The target was TsaB from Annandia, a protein involved in making the tRNA modification threonylcarbamoyladenosine. Its site combined a hydrophobic helix end, a loop leading into lysines, and neighbouring strands and loops.

Target sequence: MIILIINISHNICSVALVKNKNIYYLEKTCYKNGNKYILFMIKKILNYNNITIKNINAISFLNGPGHFTNVRVNISVAQGLSFGMNIPLISISILDVIAYKIYKMFFLKKILSVINSDLNEIYIGKYQKIKGLWIINKKKITFNNKIFNNKITSKYNLWFIVGLKGYTNIKFKKNISNIHLFNEINIKDIINLTIKYYNKNNLFYNKNIYPLYLKNNFINY

Starting minibinder, 94 residues: MKTSQERLVDAAEAEMAGMSMSERLQFAIIRMRGFFQQRDLFTPEERRLRLEVAIELAEIVRAQARQAGFPSDTADAAEFERLYRRLREYRRSQ

Predicted complex (target, then binder):
């Protein structure tokens, strides 16, 4: 099992390689030059491990939602490598990462992941674990802070709310207490989820799925 | 060798190692709130394990806060003590 994982975030470029039971990773501050650095870092991590791109069993990438520029670069790099070498893809959403992270930390079975967009929209992922299986529903809705707070106290009162600082911009009412905003996502959170997706054969070949389509429940696990 | 409770507590302590005392207090509050919000979704065995883990971690954080001289008159300190008491009362009723 050889999996290449890429993530270009705000100012950090991360590349990881899962080679059977071994995990290798590189991180670098990349500012706005992430697309240039990520390709060099991929070549570097592959060369250090004596692996050619043709030996990769899957390419994992963070697909958002969030900062559109970073999402588009992650997708473009992953799709380019996948198309050129016929390598399957694993698409990891920020909604999935923070839901998985809160589950591992606090063993919660009803999780509402929430990420705002720049266009008065909010991406919602509903994650419910029933008898060892996750039931997942993702959607995008128009965001109004007052209306959304009312939904939290009525429709989502049994759901624990998880977000990410800088990506979740909700001013919660004082009486809403079952919430947590993570400060960051690190590469290890993406690696762990990638391995689970691979083992469940949650793979895709070079589909022409733009960011909007990827925001709807594209991956179930 | 290690029990499930010991493994879960060790993992949580490792996660907290880089946190301020304020952050550790908030994590304990979140864990206790999450337990009470969702306790009916657990099997009896899952509920028992998560209850004991939450109590042990709350006791660790409480001891750490005392050793550090962390203020006990804040809203978070009051909420922590309220949830901790409620959690212990719930355990007794089981």
């Amino acid at each position: 099992m050889i999996i290449l994982i890429i993530n270009i975030s705000h100012n950090i470029c991360s590349v990881a390689l899962v080679k059977n039971k071994n995990i290798y990773y590189l991180e670098k501050t990349c500012y706005k030059n992430g697309n240039k650095y990520i390709l060099f870092m991929i070549k570097k991590i592959l060369n250090y491990n004596n692996i050619t791109i043709k030996n990769i069993n899957a390419i994992s990438f963070l697909n958002g939602p969030g900062h559109f520029t970073n999402v588009r670069v992650n997708i473009s790099v992953a799709q380019g490598l996948s198309f050129g070498m016929n390598i399957p893809l694993i698409s990891i959403s920020i909604l999935d990462v923070i839901a998985y992270k809160i589950y591992k930390m606090f063993f919660l079975k009803k999780i509402l992941s929430v990420i705002n967009s720049d266009l008065n929209e909010i991406y919602i992922g509903k994650y419910q674990k029933i008898k060892g299986l996750w039931i997942i529903n993702k959607k995008k809705i128009t965001f109004n802070n007052k209306i959304f707070n009312n939904k939290i106290t009525s429709k989502y009162n049994l759901w624990f709310i998880v977000g990410l600082k800088g990506y979740t911009n909700i001013k919660f009412k004082k009486n809403i207490s079952n919430i947590h905003l993570f400060n960051e996502i690190n590469i290890k959170d993406i690696i762990n989820l990638t391995i689970k997706y691979y083992n469940k054969n949650n793979l895709f070949y070079n589909k022409n799925i733009y960011p909007l389509y990827l925001k709807n429940n594209f991956i179930n696990y | 060798m290690k029990t499930s409770q010991e493994r879960l507590v060790d993992a949580a302590e490792a996660e907290m190692a880089g946190m301020s005392m304020s952050e550790r207090l908030q994590f304990a509050i979140i864990r206790m709130r999450g337990f009470f919000q969702q306790r009916d979704l657990f099997t009896p065995e899952e509920r028992r394990l998560r209850l004991e883990v939450a109590i042990e971690l709350a006791e660790i954080v409480r001891a750490q806060a005392r050793q550090a001289g962390f203020p006990s008159d804040t809203a978070d300190a009051a909420e922590f003590e309220r949830l901790y008491r409620r959690l212990r009362e719930y355990r007794r009723s089981q």

All structures here were computed, so every effect on binding is a prediction rather than a measurement. Residues numbered above 100 belong to the target, and the rest to the binder.

The binder's second helix lay across M105, F106, L108 and F160, while its first and third helices reached F107. Each mutant was made from the parent, the best design at that point.

The first mutant combined R31W, R33T and Q38I in helix 2. R31 had rested on F106, R33 had hydrogen-bonded to the S177 backbone, and Q38 to the backbone of K109 and K110. Once these edits were introduced, the predicted interaction weakened sharply. No reliable pose emerged, perhaps because isoleucine's side chain cannot replace glutamine's hydrogen bonds.

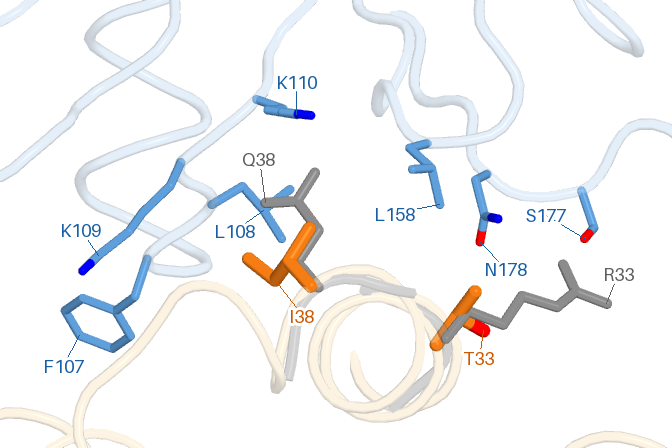
Q38I and R33T laid onto the parent's pose, with old side chains gray, new ones orange, and target residues including K109, K110 and S177 blue. In every panel, a dashed line is a polar contact in that particular model; the text follows the consensus of the predictions, so the two can differ.

E23R, Q38I and F42Y changed a glutamate that grazed N183, the same glutamine, and a loop residue lying against K109. The computed verdict was a large loss. The binder again could not be placed confidently, which cast suspicion on the shared Q38I.

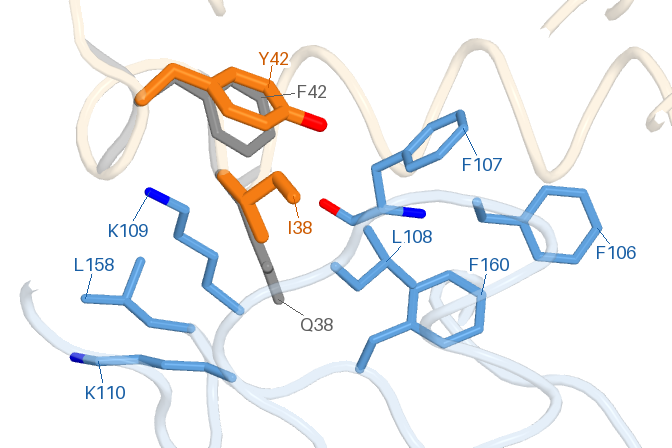
Q38I and F42Y laid onto the parent's pose near L108, K109 and K110.

L8Q, R33M and Q37L altered helix 1's contact with F107, the arginine at S177, and a helix 2 glutamine bonded to the backbone of N157 and W159. Due to these edits, the modelled interaction was badly undermined. In a different pose, Q8 only brushed N175, while M33 and L37 gathered around F106. The new greasy side chains may have pulled the helix out of register.

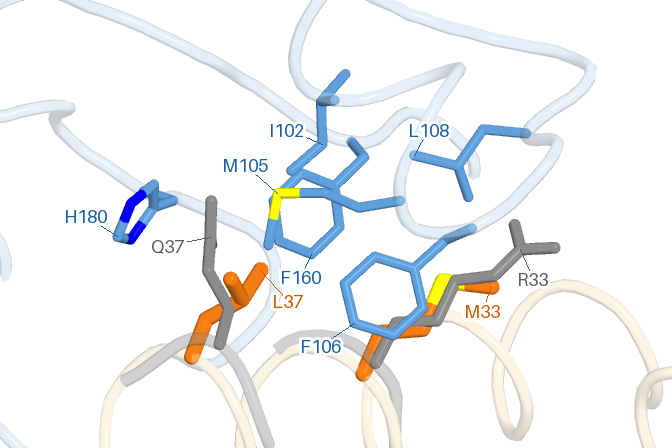
Q37L and R33M near M105, F106 and F160, with the parent laid onto the new pose.

E15Q and R31T replaced charged residues touching M105 and F106, respectively. In predicted binding, this mutant was impaired. Both contacts survived, and R50 gained a bond to the F106 backbone, so the contacts did not explain the loss.

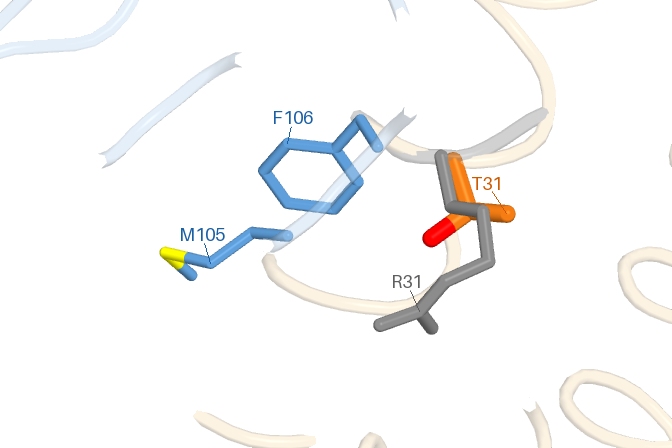
R31T beside M105 and F106.

R33K and R50H exchanged the arginine at S177 and the helix 3 arginine on F107. Expected affinity for the target was roughly maintained. K33 still touched S177 without the backbone bond, and H50 stayed on F107, suggesting that neither arginine was indispensable. The parent was kept.

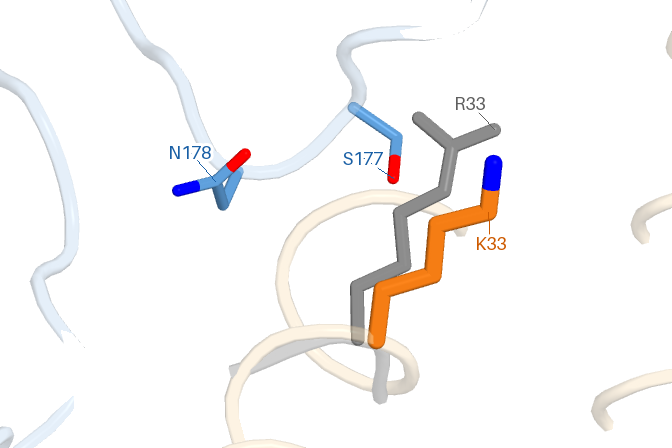
R33K beside S177 and N178.

Q38I was next paired with E46R, at a helix 3 glutamate that formed a salt bridge with K109. The substitutions greatly reduced predicted affinity. No dependable pose remained; plausibly, Q38's hydrogen bonds were lost just as attraction to K109 became repulsion.

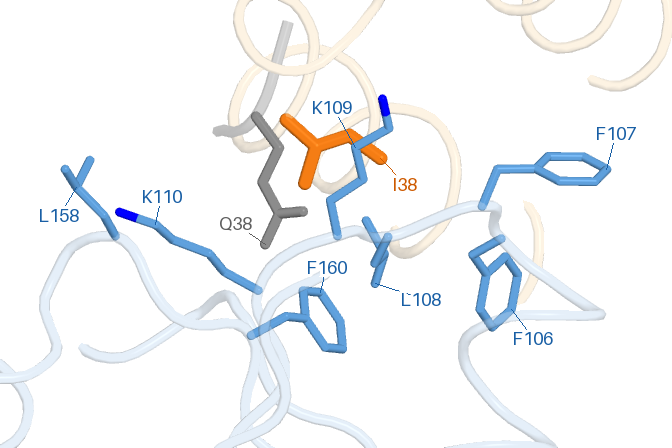
Q38I laid onto the parent's pose near L108, K109 and K110.

E23I and R31A replaced the glutamate skirting N183 and the arginine over F106. With both introduced, the modelled interaction weakened. I23 found no steady partner, while A31 still touched F106, now joined by R50. Alanine, like threonine earlier, may have covered that ring less well than arginine's long chain.

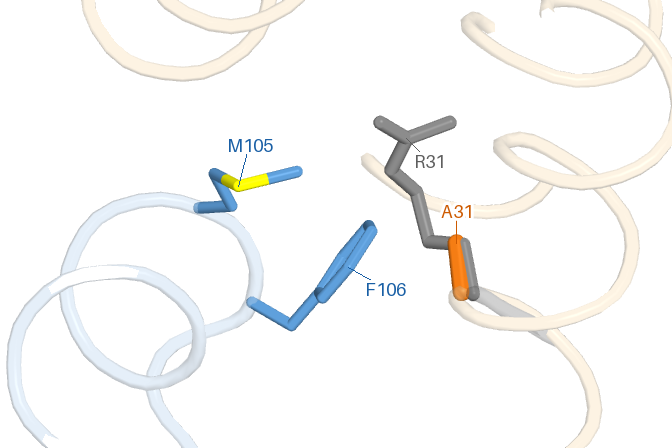
R31A beside M105 and F106.

L8Q and R33I revisited the contacts with F107 and S177. The prediction was a loss. The pose shifted, leaving Q8 faintly touching N175 and I33 against F106, L108 and F160. Polar glutamine probably suited F107 poorly, while isoleucine may have favored the hydrophobic patch.

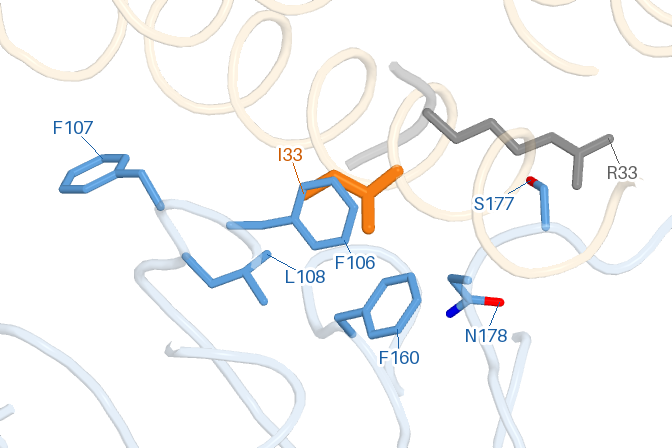
R33I with F106, L108, F160 and S177.

F27W, R31Q and R33M changed the ring lying on M105 and F106, along with the arginines at F106 and S177. These edits undermined the computed interaction. The binder slid, and W27 and Q31 both lost F106, although M33 reached F160 and S177. Poorer coverage of F106 was a plausible cause.

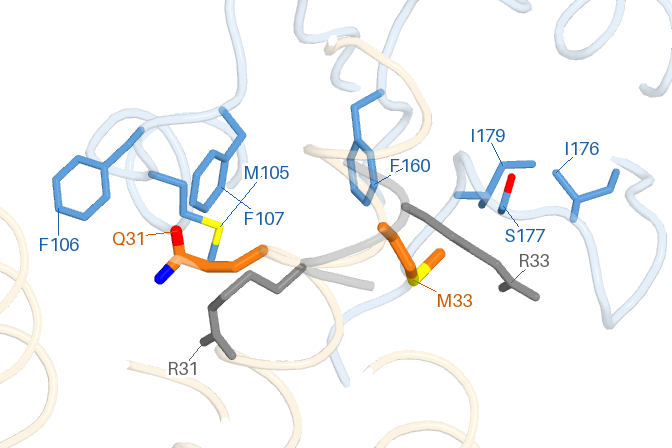
R33M and R31Q with M105, F107, F160 and S177.

L8I, E23Q and Q37R affected the F107 contact, the glancing N183 contact, and the backbone bonds to N157 and W159. Binding-wise, the mutant was predicted to be impaired. I8 kept F107, Q23 had no stable partner, and R37 bonded to N157 but no longer to W159. Arginine may have fitted this spot awkwardly, though its effect was not isolated.

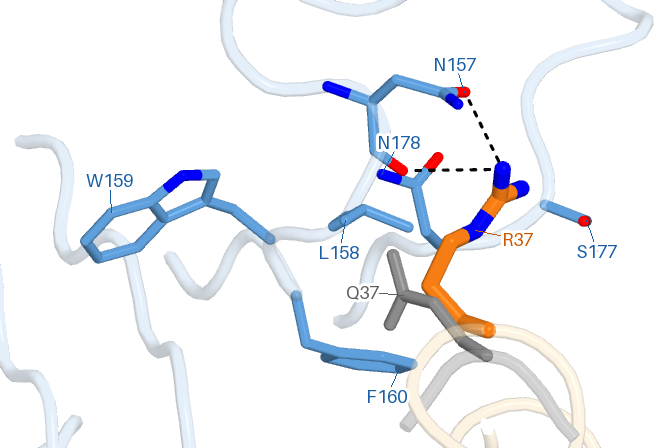
Q37R with N157, L158, W159 and N178.

L8I and R50L changed the residues that met F107 from helices 1 and 3. Predicted affinity improved, and this mutant became the parent. Both new side chains stayed on F107, while Q26 reached K174 and R33 bonded to the N175 backbone. Leucine plausibly suited the aromatic ring by covering it without bringing a charge, although either edit could have contributed.

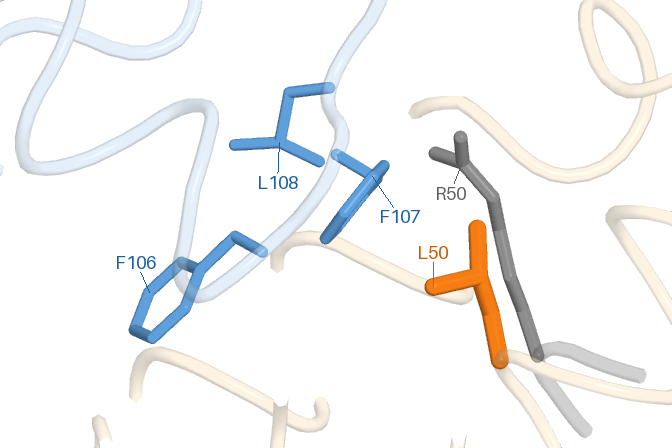
R50L beside F106, F107 and L108.

On this parent, I8L, Q37N and L50Q altered both F107 partners and shortened the glutamine bonded to N157 and W159. The substitutions reduced modelled affinity severely. L8 left F107, Q50 scarcely reached it, and N37 traded the backbone bonds for one to N178. A loosened hold on F107 was a likely contributor.

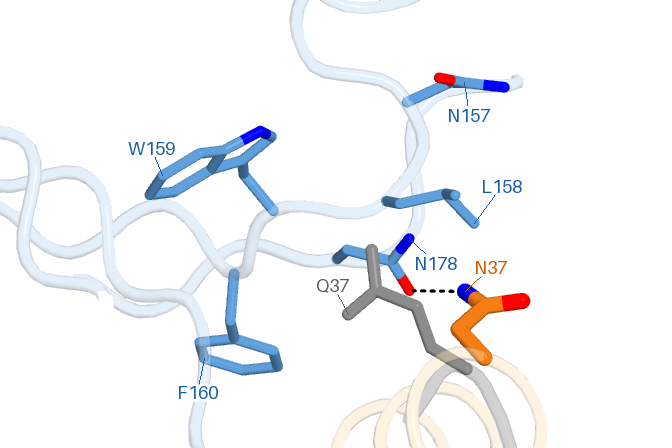
Q37N with N157, W159 and N178.

Q37N and L50Q were then combined with I30S, at a helix 2 residue that sat against F106, F160 and I179. Once these were introduced, the predicted interaction strengthened, and all three were carried forward alongside I8. S30 touched F160, N37 lay against L158, and Q50 held F107. New hydrogen bonds joined E15 to H180, R33 to S177, and Q38 to the L158 backbone. This mutant differed from the previous one only at positions 8 and 30, so I8, S30 or both made the difference. Perhaps the smaller serine let the helix settle more comfortably.

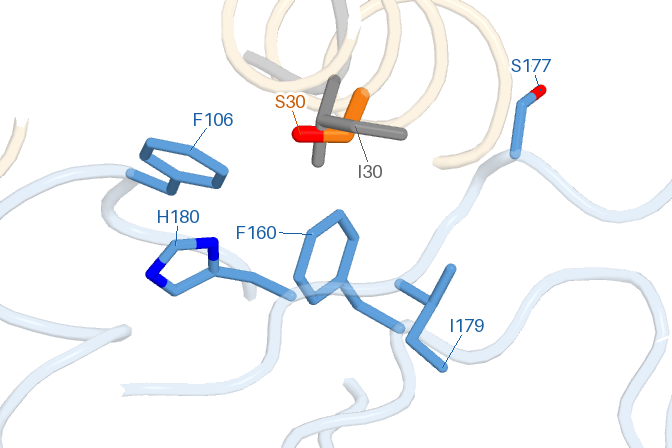
I30S with F106, F160, I179 and H180.

F27Y, G34E and E46Q changed the ring on M105, F106 and H180, a helix 2 glycine just reaching L108 and F160, and the salt bridge to K109. The computed verdict was a heavy loss. No trustworthy pose was found. Glutamate may have crowded a hydrophobic surface with charge, but the added hydroxyl or the neutralized bridge could also have mattered.

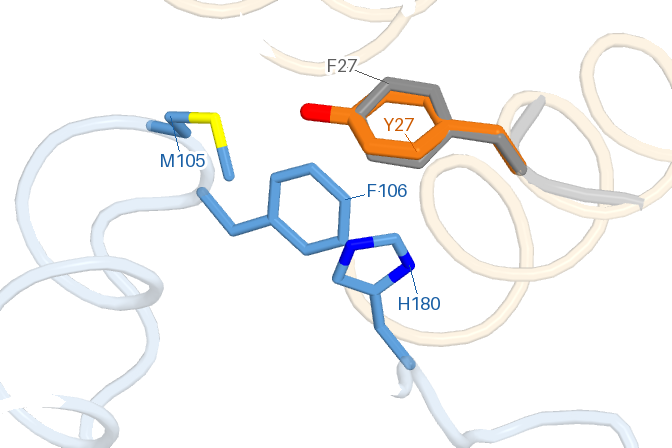
F27Y laid onto the parent's pose near M105, F106 and H180.

F27R and L41N replaced that same ring and the helix 2 leucine lying along K109 and K110. Owing to these edits, the predicted interaction was greatly undermined. R27 kept M105 and F106 but lost H180, N41 retained only K109, and I8 and E15 came away from M105. Polar replacements probably matched these nonpolar contacts poorly, since even lysine offers a hydrocarbon stalk.

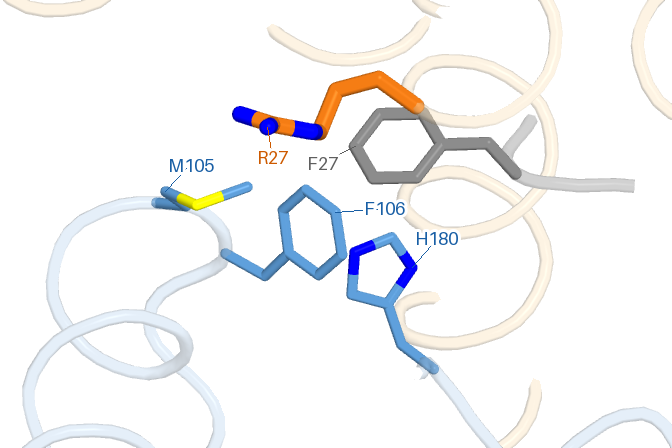
F27R beside M105, F106 and H180.

Q38L and E46R changed the glutamine now bonded to the backbone of K109, K110 and L158, and the glutamate paired with K109. In expected binding, the mutant was severely impaired. It had no convincing pose, consistent with leucine sharing isoleucine's lack of side-chain hydrogen bonds and with arginine repelling K109.

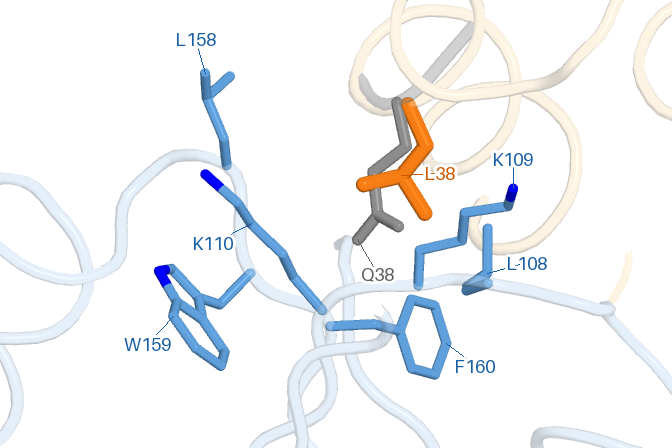
Q38L laid onto the parent's pose near K109, K110 and L158.

The best design overall carried L8I, I30S, Q37N and R50Q relative to the start. It was predicted to bind far better, with a confidently modelled interface.

Final sequence: MKTSQERIVDAAEAEMAGMSMSERLQFAISRMRGFFNQRDLFTPEERRLQLEVAIELAEIVRAQARQAGFPSDTADAAEFERLYRRLREYRRSQ

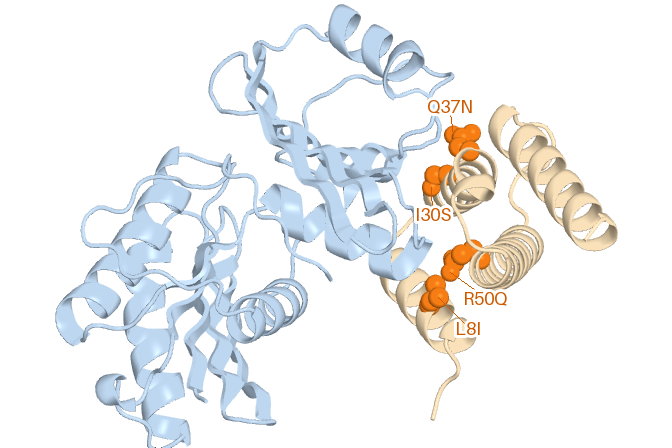
The final complex, with the target pale blue, the binder pale orange, and side chains that differ from the start as orange spheres.

For this target, the predictions favored nonpolar cover over M105, F106 and F107, supplied by isoleucine at binder position 8, phenylalanine at 27 and the long chain of arginine at 31. Around K109 and K110, they favored glutamine at 38 to bond with the backbone, leucine at 41 for packing, and glutamate at 46 for the salt bridge. A small serine at 30 worked together with N37 and Q50, while E15 and R33 supplied hydrogen bonds to H180 and S177.

The predictions disfavored mutants with a hydrophobic residue at 33 or 38, a polar one at 8 or 41, glutamate at 34, or any tested replacement of F27, R31 or E46. Because edits always came in groups, these preferences were inferred from combinations, and the same edits could fare very differently in different company.